# Design review: a nanobody against an LpdD-like protein

The starting design was a 126-residue nanobody (VHH) directed at an LpdD-like chaperone-like domain-containing protein from Eubacteriales. All structures and outcomes here were computed, and none was checked by experiment.

Target sequence: MEVRGTAVVTGNGIVVHLFGGELPHVGSIVVSQPRPSLQAGGGTSCTSSTLNLVGHKDDELARPVAEMLSRKLNQVVVVVAGVHVDAATAQEIRQLSQHGMGVAKRLLEQITDSG

Starting nanobody: QVQLQESGGGLVQAGGSLRLSCAASGSIDYILFMGWYRQAPGKEREFVAGITNNGITNYADSVKGRFTISRDNAKNTVYLQMNSLKPEDTAVYYCAVSSLDVTRGGVIEFEIYDYWGQGTQVTVSS

The two are predicted to dock like this:
């Protein structure tokens, strides 16, 4: 299943929409807010809130995106995800989370324009 | 478009080893994932092993400790070392690659594409 999306950079945050396949929908919303890290040496951590529709596992895709971008950009990030994944196994859920991490890293590169 | 070239399948005795490889080429923006799935006759395709672009690996429980996935990022090539093979490992093995394309405009648009190899037969005789 192909996953698509958009990211909109605003003045005080980032809105990401993740969707896939032929049936767009809303399955999950994750909001991440940056906060100072409790670890020695400082840095940025985040606090996340998730709203899931029953039976959807879109937060496994959405959460890594919201959290990495929020920490790395020190901004509020909202991710709305609607990727249809029927009967997902534990392995498929782990894979979805790892894809989310990769998307987040690539979006971060594009937003910071470091290249 | 991405093209996948698989190699390394064949016939082997139980307890033996095989090494599969799969090279991805073509119009590649960013590879998120490379991995292997398999399909035995009468069964659904199942995940075997995968590796992300930063080296995080995953394995199906049925192959942990026997199979090792690795990746050469410079060549966009993934390998599956299969040791201690069992007749239950007999299947067509498919290389899978997920890529991420990003387009910048007024907003950032992105798509994840999945690509599949043609499959290579692995047969483990008892």
């Amino acid at each position: 299943m192909e996953v698509r999306g958009t990211a909109v950079v605003t003045g005080n945050g980032i809105v990401v929409h993740l969707f896939g396949g032929e049936l767009p929908h809303v399955g999950s919303i994750v909001v991440s807010q940056p906060r100072p890290s409790l670890q020695a040496g400082g840095g940025t951590s985040c606090t996340s809130s998730t709203l899931n529709l029953v039976g959807h596992k879109d937060d496994e895709l959405a959460r890594p995106v919201a959290e990495m971008l929020s920490r790395k950009l020190n901004q509020v990030v909202v991710v709305v995800a609607g990727v249809h994944v029927d009967a997902a196994t534990a392995q498929e859920i782990r894979q979805l989370s790892q894809h989310g991490m990769g998307v987040a890293k690539r979006l971060l590169e594009q937003i910071t324009d470091s290249g | 478009q991405v093209q996948l070239q698989e190699s390394g399948g064949g016939l082997v005795q139980a307890g033996g080893s095989l090494r599969l490889s799969c090279a991805a080429s073509g119009s590649i923006d960013y590879i998120l994932f490379m991995g292997w799935y398999r399909q035995a006759p009468g069964k659904e395709r199942e995940f075997v092993a995968g590796i992300t672009n930063n080296g995080i690996t995953n394995y199906a429980d049925s192959v942990k400790g026997r199979f090792t996935i690795s990746r050469d990022n410079a060549k966009n090539t993934v390998y599956l070392q299969m040791n201690s093979l069992k007749p239950e490992d007999t299947a067509v093995y498919y290389c899978a690659v997920s890529s991420l394309d990003v387009t910048r405009g007024g907003v950032i648009e992105f798509e994840i594409y999945d690509y599949w190899g043609q499959g290579t037969q692995v047969t483990v005789s008892s």

Residues are numbered sequentially along each chain, without an antibody numbering scheme.

The binder's CDR3 ran along the target's N-terminal strand, with Ile108, Phe110 and Ile112 making backbone hydrogen bonds to target Ala7, Gly5 and Val3, respectively. The Phe110 ring lay between the target's strands and its C-terminal helix. CDR1, CDR2 and the early part of CDR3 covered that helix, where binder Asp29 formed a salt bridge with target Arg106.

Each variant was built from, and compared with, the best design so far, called the incumbent. Replacements always refer to the binder.

## 1. L32P/I108Q/F110Y

With L32P/I108Q/F110Y, the binder was predicted to bind far less readily. Leu32 had rested on target Gly102, Ile108 on target Ile111, and Phe110 among target Val16, Leu18, Val103 and Leu107. The variant had no reliable pose. Polar groups at these hydrophobic contacts and a proline constraining CDR1 were all plausible causes.

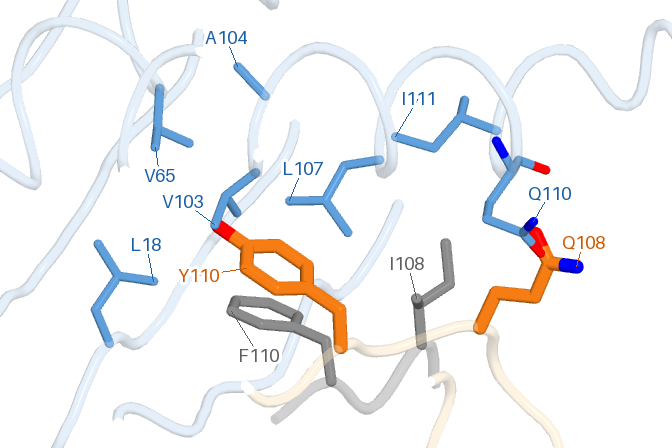
F110Y and I108Q laid onto the incumbent's pose near target Leu18, Val103, Leu107 and Ile111, with old side chains gray, new ones orange and target residues blue. Only one of the repeated predictions is pictured each time, with dashes for its possible hydrogen bonds; the discussion ignores those that don't recur across predictions.

## 2. I112L

Under I112L, the modelled interface became much weaker. Ile112 had paired with the backbone of target Val3 and packed against target Val3 and Val103, whereas the leucine variant could not be placed with confidence. The two residues are isomers, so shape probably mattered: isoleucine branches next to the backbone, which favors an extended strand.

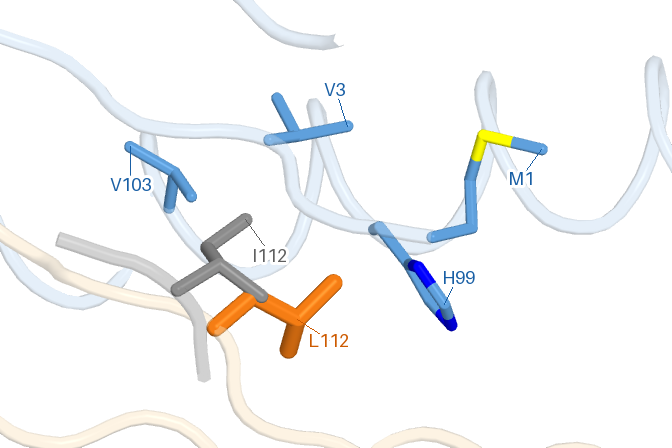
I112L beside target Met1, Val3, His99 and Val103.

## 3. R104I/I112L

Grafting R104I/I112L onto the incumbent greatly loosened its predicted grip, and no dependable pose emerged. Arg104 in CDR3 had hydrogen-bonded to the backbone of target Gln110, which an isoleucine side chain cannot do. Since I112L alone had caused a comparable loss, little could be learned about position 104.

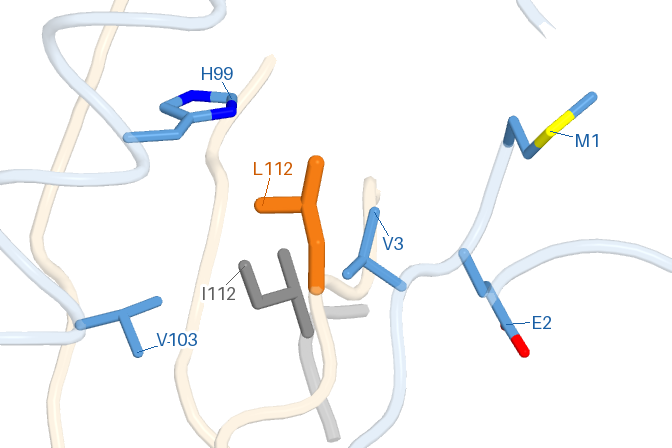
I112L laid onto the incumbent's pose, near target Val3, His99 and Val103.

## 4. N53W

N53W probably made a better binder, according to the prediction. Asn53 in CDR2 had made no steady contact. Trp53 hydrogen-bonded to the backbone of target Gln98 and packed on target Met101, Gly102 and Lys105, while binder Leu32 and Ile112 gained contact with target His99. Glycine leaves an open patch on a helix, which likely suited a broad ring carrying its own hydrogen-bond donor. This variant became the incumbent.

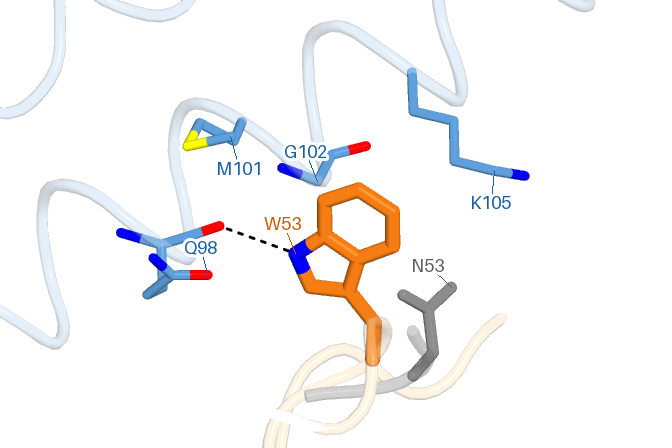
N53W with target Gln98, Met101, Gly102 and Lys105.

## 5. Y30L/V102L/E109D

Against the incumbent, Y30L/V102L/E109D was predicted to bind far more weakly. Binder Tyr30 had lain against target Arg106 and binder Val102 against target Gln110, while Glu109 only grazed target Gly5 and Thr6. The variant's position was unresolved. Losing an aromatic face beside arginine may have hurt, but the replacements were not separated.

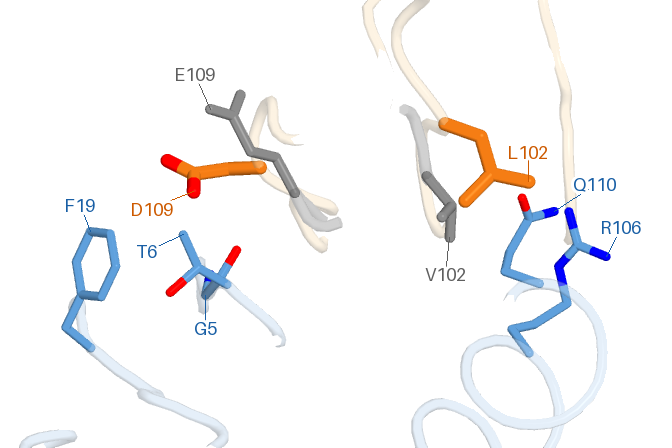
E109D and V102L laid onto the incumbent's pose, with target Gly5, Thr6, Arg106 and Gln110.

## 6. T52S/I112F

T52S/I112F was flagged for a large predicted loss of affinity, with no credible pose. Thr52 in CDR2 had packed on target Gln98, and Ile112 on target Val3, His99 and Val103. Phenylalanine, like leucine, lacks isoleucine's branch next to the backbone and may have fitted poorly, although a contribution from Ser52 could not be excluded.

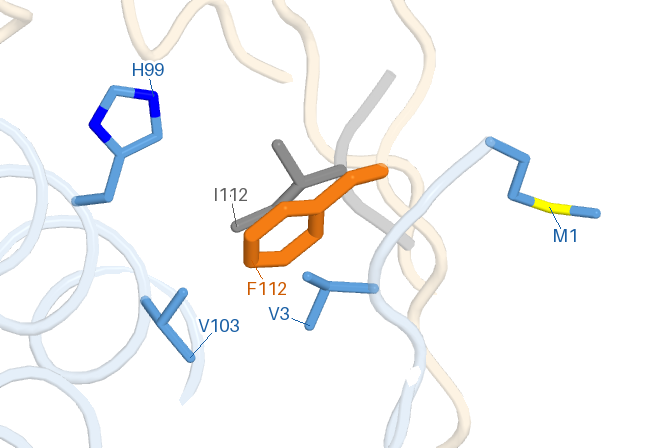
I112F among target Met1, Val3, His99 and Val103.

## 7. F33E/S98N/F110V

Carrying F33E/S98N/F110V, the binder was expected to engage the target much less readily. Binder Phe33 and Ser98 had only brushed target His99, but Phe110 had reached deep between strands and helix. No trustworthy pose remained. A valine too short to fill that pocket was the likeliest explanation, though it was not tested alone.

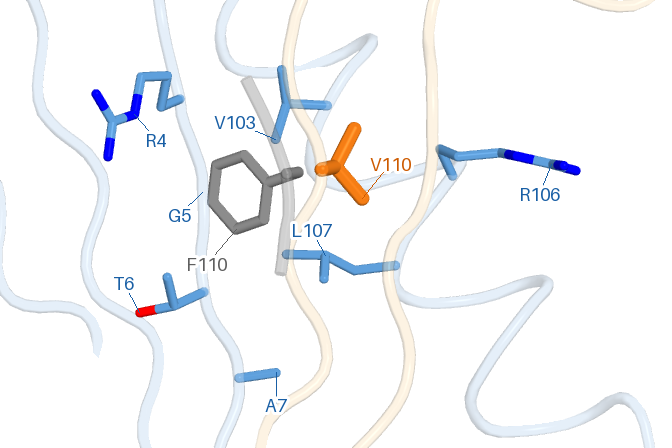
F110V with target Gly5, Thr6, Val103 and Leu107.

## 8. V102T/I108D/Y113F

Under V102T/I108D/Y113F, the computed interface weakened sharply and the placement became uncertain. Binder Val102 had touched target Gln110, Ile108 had paired with and packed on target Ala7, and Tyr113 had no steady partner. Aspartate is charged and a poor strand former, making it the main suspect among the three.

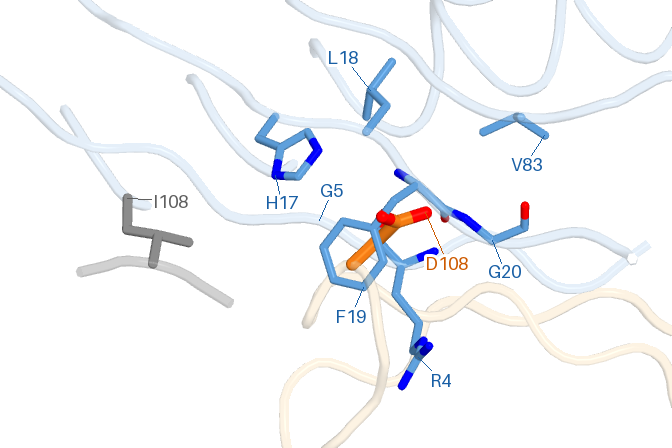
I108D laid onto the incumbent's pose, with target Arg4, Gly5, His17 and Leu18.

## 9. I56F/I112F

Adding I56F/I112F to the incumbent greatly loosened its modelled hold, leaving no reliable pose. Ile56 in CDR2 had scarcely reached target Gln98, whereas Ile112 sat snugly against target Val3 and Val103. A second large loss with Phe112, beside a different companion replacement, strengthened the inference that this site needed isoleucine's shape.

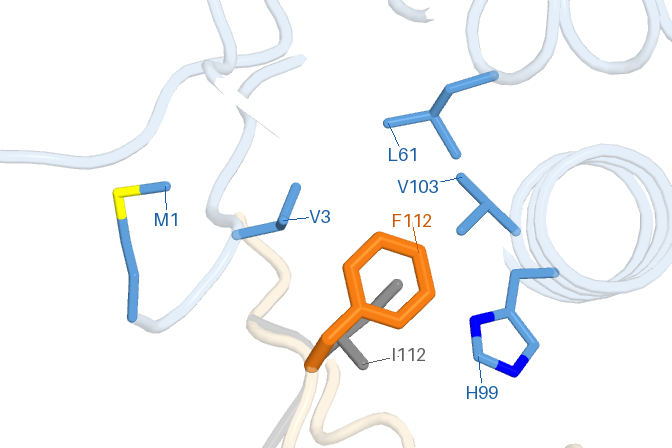
I112F near target Val3, Leu61, His99 and Val103.

## 10. L32T/W53P

The prediction marked L32T/W53P as probably a worse binder. Thr32 traded leucine's packing on target His99 and Gly102 for a hydrogen bond to His99, and Pro53 kept none of tryptophan's contacts. Binder Tyr30 picked up target Gly102 and Lys105, binder Asn58 reached target Arg94, and a like-charge approach between binder Glu111 and target Glu2 disappeared. These changes apparently did not repay the lost packing on the helix.

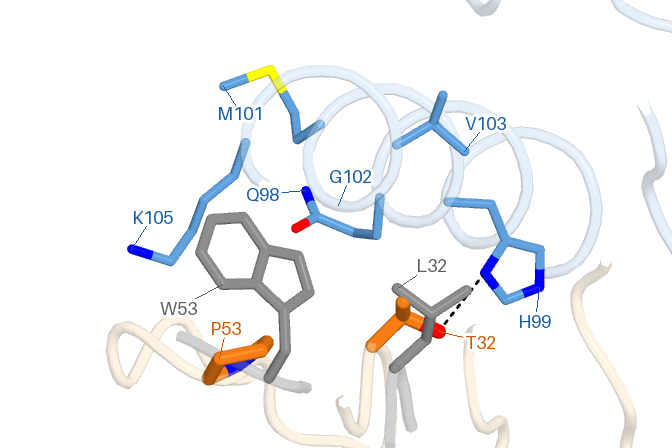
L32T and W53P with target Gln98, His99, Met101, Gly102 and Lys105.

## 11. I108N

Compared with the incumbent, I108N was predicted to bind far more weakly, and it had no convincing pose. Ile108 had packed on target Ala7 and hydrogen-bonded to its backbone. Asparagine retains the same backbone groups, so the loss probably came from the side chain's polarity or lower strand preference. This also fitted the variants containing Gln108 and Asp108.

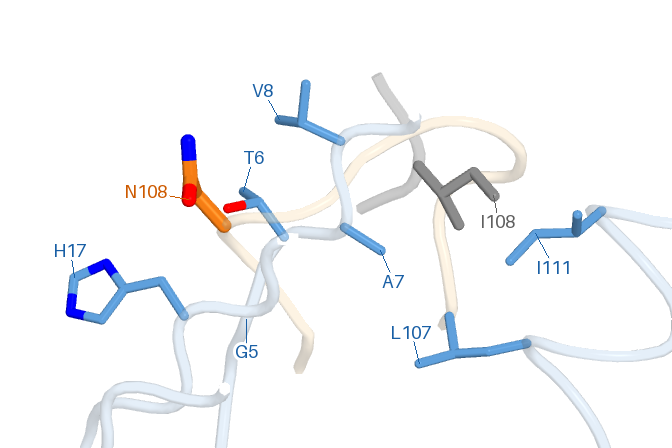
I108N laid onto the incumbent's pose, near target Ala7, Val8, Leu107 and Ile111.

## 12. V107L

V107L was flagged as likely to leave predicted affinity about the same. Val107 in CDR3 had packed on target Val8, while Leu107 only skimmed target Ala7 and Val8. That contact at the edge of the interface seemed to contribute little. The incumbent kept its valine.

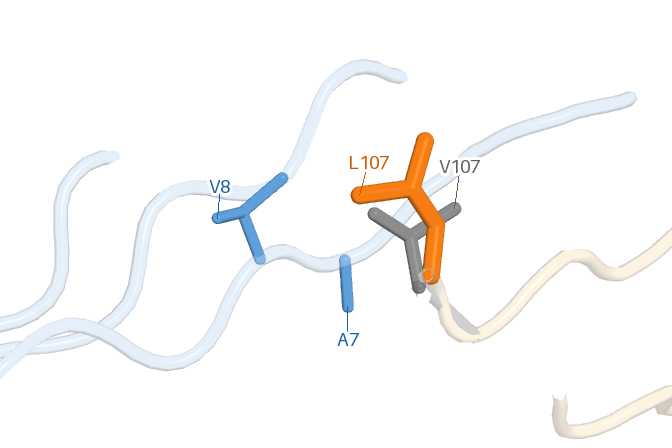
V107L beside target Ala7 and Val8.

## 13. W53S/S98R/V107I

With W53S/S98R/V107I, the binder was predicted to bind far less readily, and its pose was unresolved. Serine could not cover target Met101, Gly102 and Lys105 as Trp53 had, and arginine put bulk and charge where binder Ser98 had grazed target His99. Since position 107, beside target Val8, had tolerated leucine, the other two replacements seemed likelier causes.

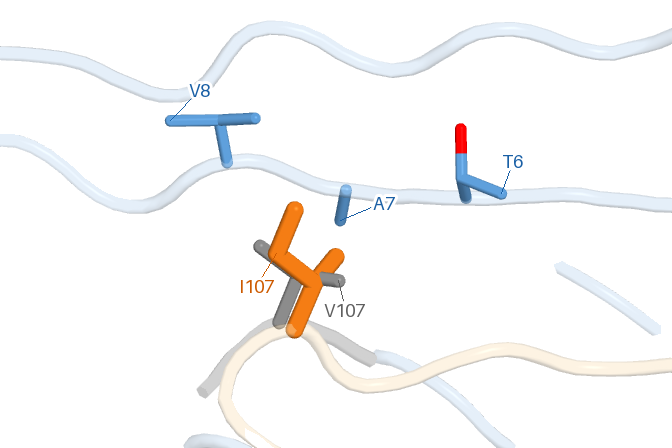
V107I with target Thr6, Ala7 and Val8.

## 14. F110Y/E111P/Y113F

Under F110Y/E111P/Y113F, the predicted interface became much weaker, without a dependable pose. Tyrosine added a hydroxyl to the ring that had occupied the target's hydrophobic pocket. Proline replaced Glu111, which had packed on target Arg4 near target Glu2, and may have distorted the paired strand. Tyr113 had no steady contact to lose.

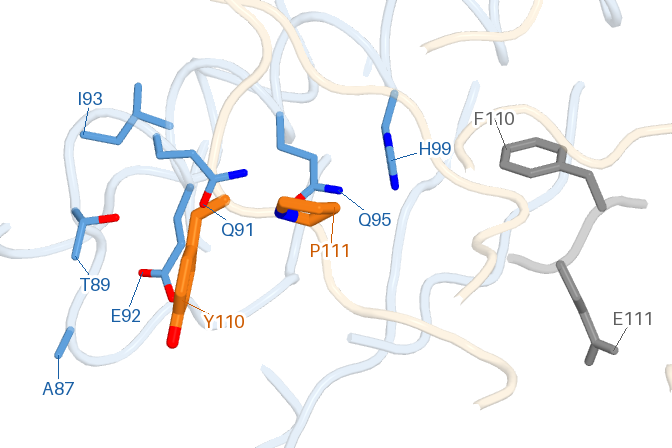
F110Y and E111P laid onto the incumbent's pose, with target Gln91, Glu92, Gln95 and His99.

## 15. F33M/R104Y

Grafting F33M/R104Y onto the incumbent loosened its predicted grip. Met33 in CDR1 packed on target Gln95, which Phe33 had only brushed. Tyr104, however, hardly reached target Gln110 and lost arginine's hydrogen bond to its backbone. That bond plausibly outweighed the added packing, although neither replacement was tried alone.

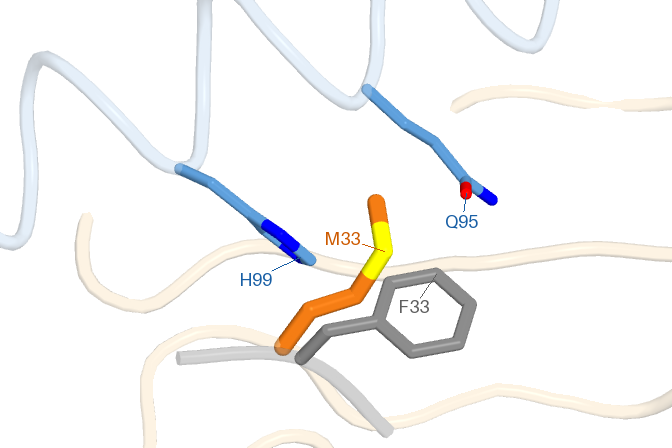
F33M beside target Gln95 and His99.

## 16. R104K/Y113K

R104K/Y113K was predicted to be probably a better binder. Lys104 kept the hydrogen bond to the backbone of target Gln110 and added packing there. Lys113 packed on target Glu2 and formed a salt bridge with it, where tyrosine had made no steady contact. Binder Ser98 also gained packing and a hydrogen bond with target His99, and Ile108 regained target Ile111. The new charge pair was an appealing explanation, but the credit could not be divided. Both replacements were carried forward.

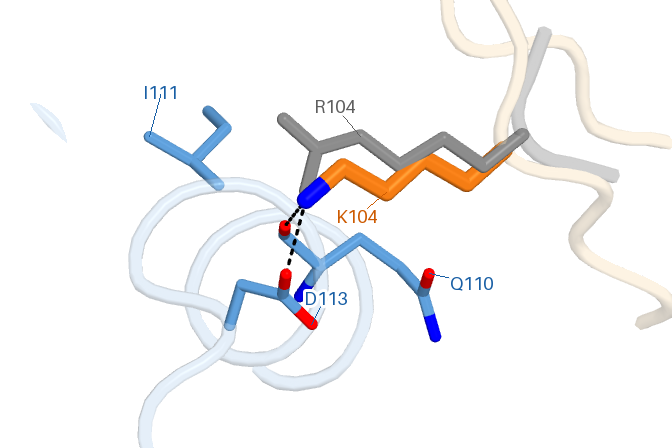
R104K with target Gln110, Ile111 and Asp113.

## 17. Y30F/T52N/S98T

Set against the incumbent, Y30F/T52N/S98T was predicted to bind more tightly. Phe30 preserved the packing on target Arg106, suggesting that the hydroxyl was dispensable. Asn52 kept contact with target Gln98 and added a hydrogen bond to target Gln95. Thr98 still packed on target His99 but lost serine's hydrogen bond, and binder Asp114 gained backbone pairing with target Met1. The new bonds may have driven the gain, and all three replacements entered the incumbent together.

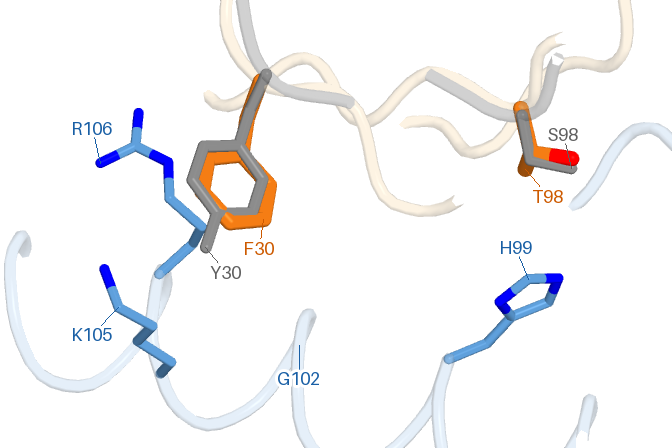
Y30F and S98T with target His99, Gly102, Lys105 and Arg106.

## 18. F33W/L100I

F33W/L100I was flagged for a possible loss of predicted affinity. Trp33 kept phenylalanine's contact with target His99 but lost target Gln95, while Ile100 packed on target Val103 and Arg106 as leucine had. Binder Leu32 lost target His99, and Asp114 lost its backbone pairing with target Met1. Binder Glu111 no longer lay close to target Glu2, but that relief apparently did not offset the poorer fit. The incumbent stayed.

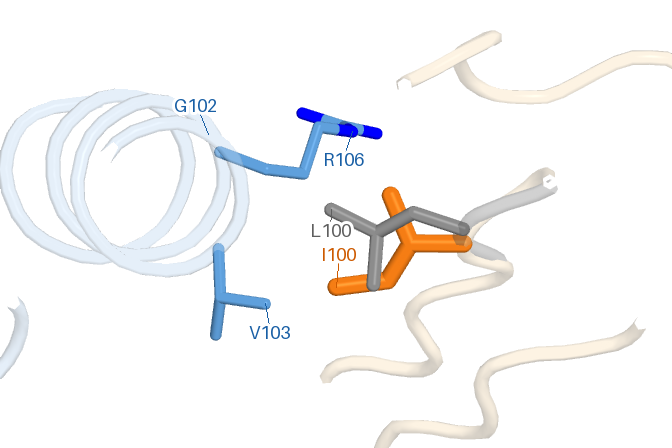
L100I beside target Gly102, Val103 and Arg106.

## The final design and the target's preferences

The best design was variant 17, carrying Y30F/T52N/N53W/S98T/R104K/Y113K. It was predicted to bind far better than the start, with a confidently modelled interface.

Final nanobody: QVQLQESGGGLVQAGGSLRLSCAASGSIDFILFMGWYRQAPGKEREFVAGINWNGITNYADSVKGRFTISRDNAKNTVYLQMNSLKPEDTAVYYCAVTSLDVTKGGVIEFEIKDYWGQGTQVTVSS

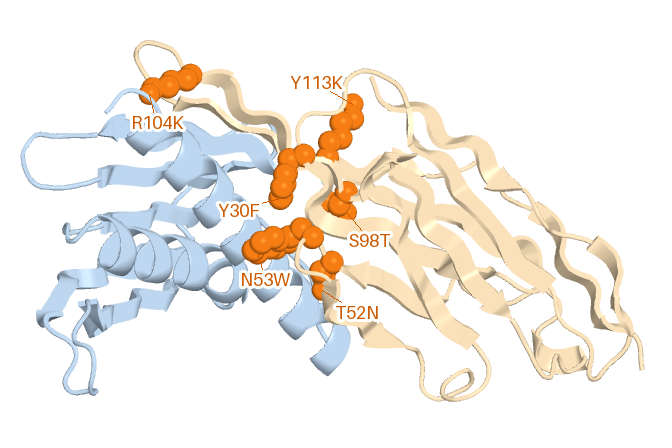
The final complex, with the target pale blue, the binder pale orange and side chains that differ from the start as orange spheres.

The predictions favored a CDR3 paired with the target's N-terminal strand and anchored by binder Ile108, Phe110 and Ile112. Single replacements showed that position 108 did poorly with polar asparagine and position 112 even with leucine, pointing to hydrophobic, beta-branched side chains at both. Position 110 appeared to need a large nonpolar ring, though its alternatives were only tested in combinations.

Along the target helix, the clearest predicted gain came from binder Trp53 over target Gly102. Less directly, the results favored an aromatic ring at binder position 30 against target Arg106, retention of Leu32, Phe33 and Leu100, asparagine at 52 and a small hydroxyl-bearing residue at 98. At the edges, they favored a long, basic hydrogen-bond donor at binder position 104 for the backbone of target Gln110, and lysine at 113 opposite target Glu2. Binder position 107 had some latitude.

The changes the predictions disfavored were polar or reshaped side chains at the CDR3 anchors and, on evidence from combined replacements, proline within the contacting segments and loss of the ring at position 53.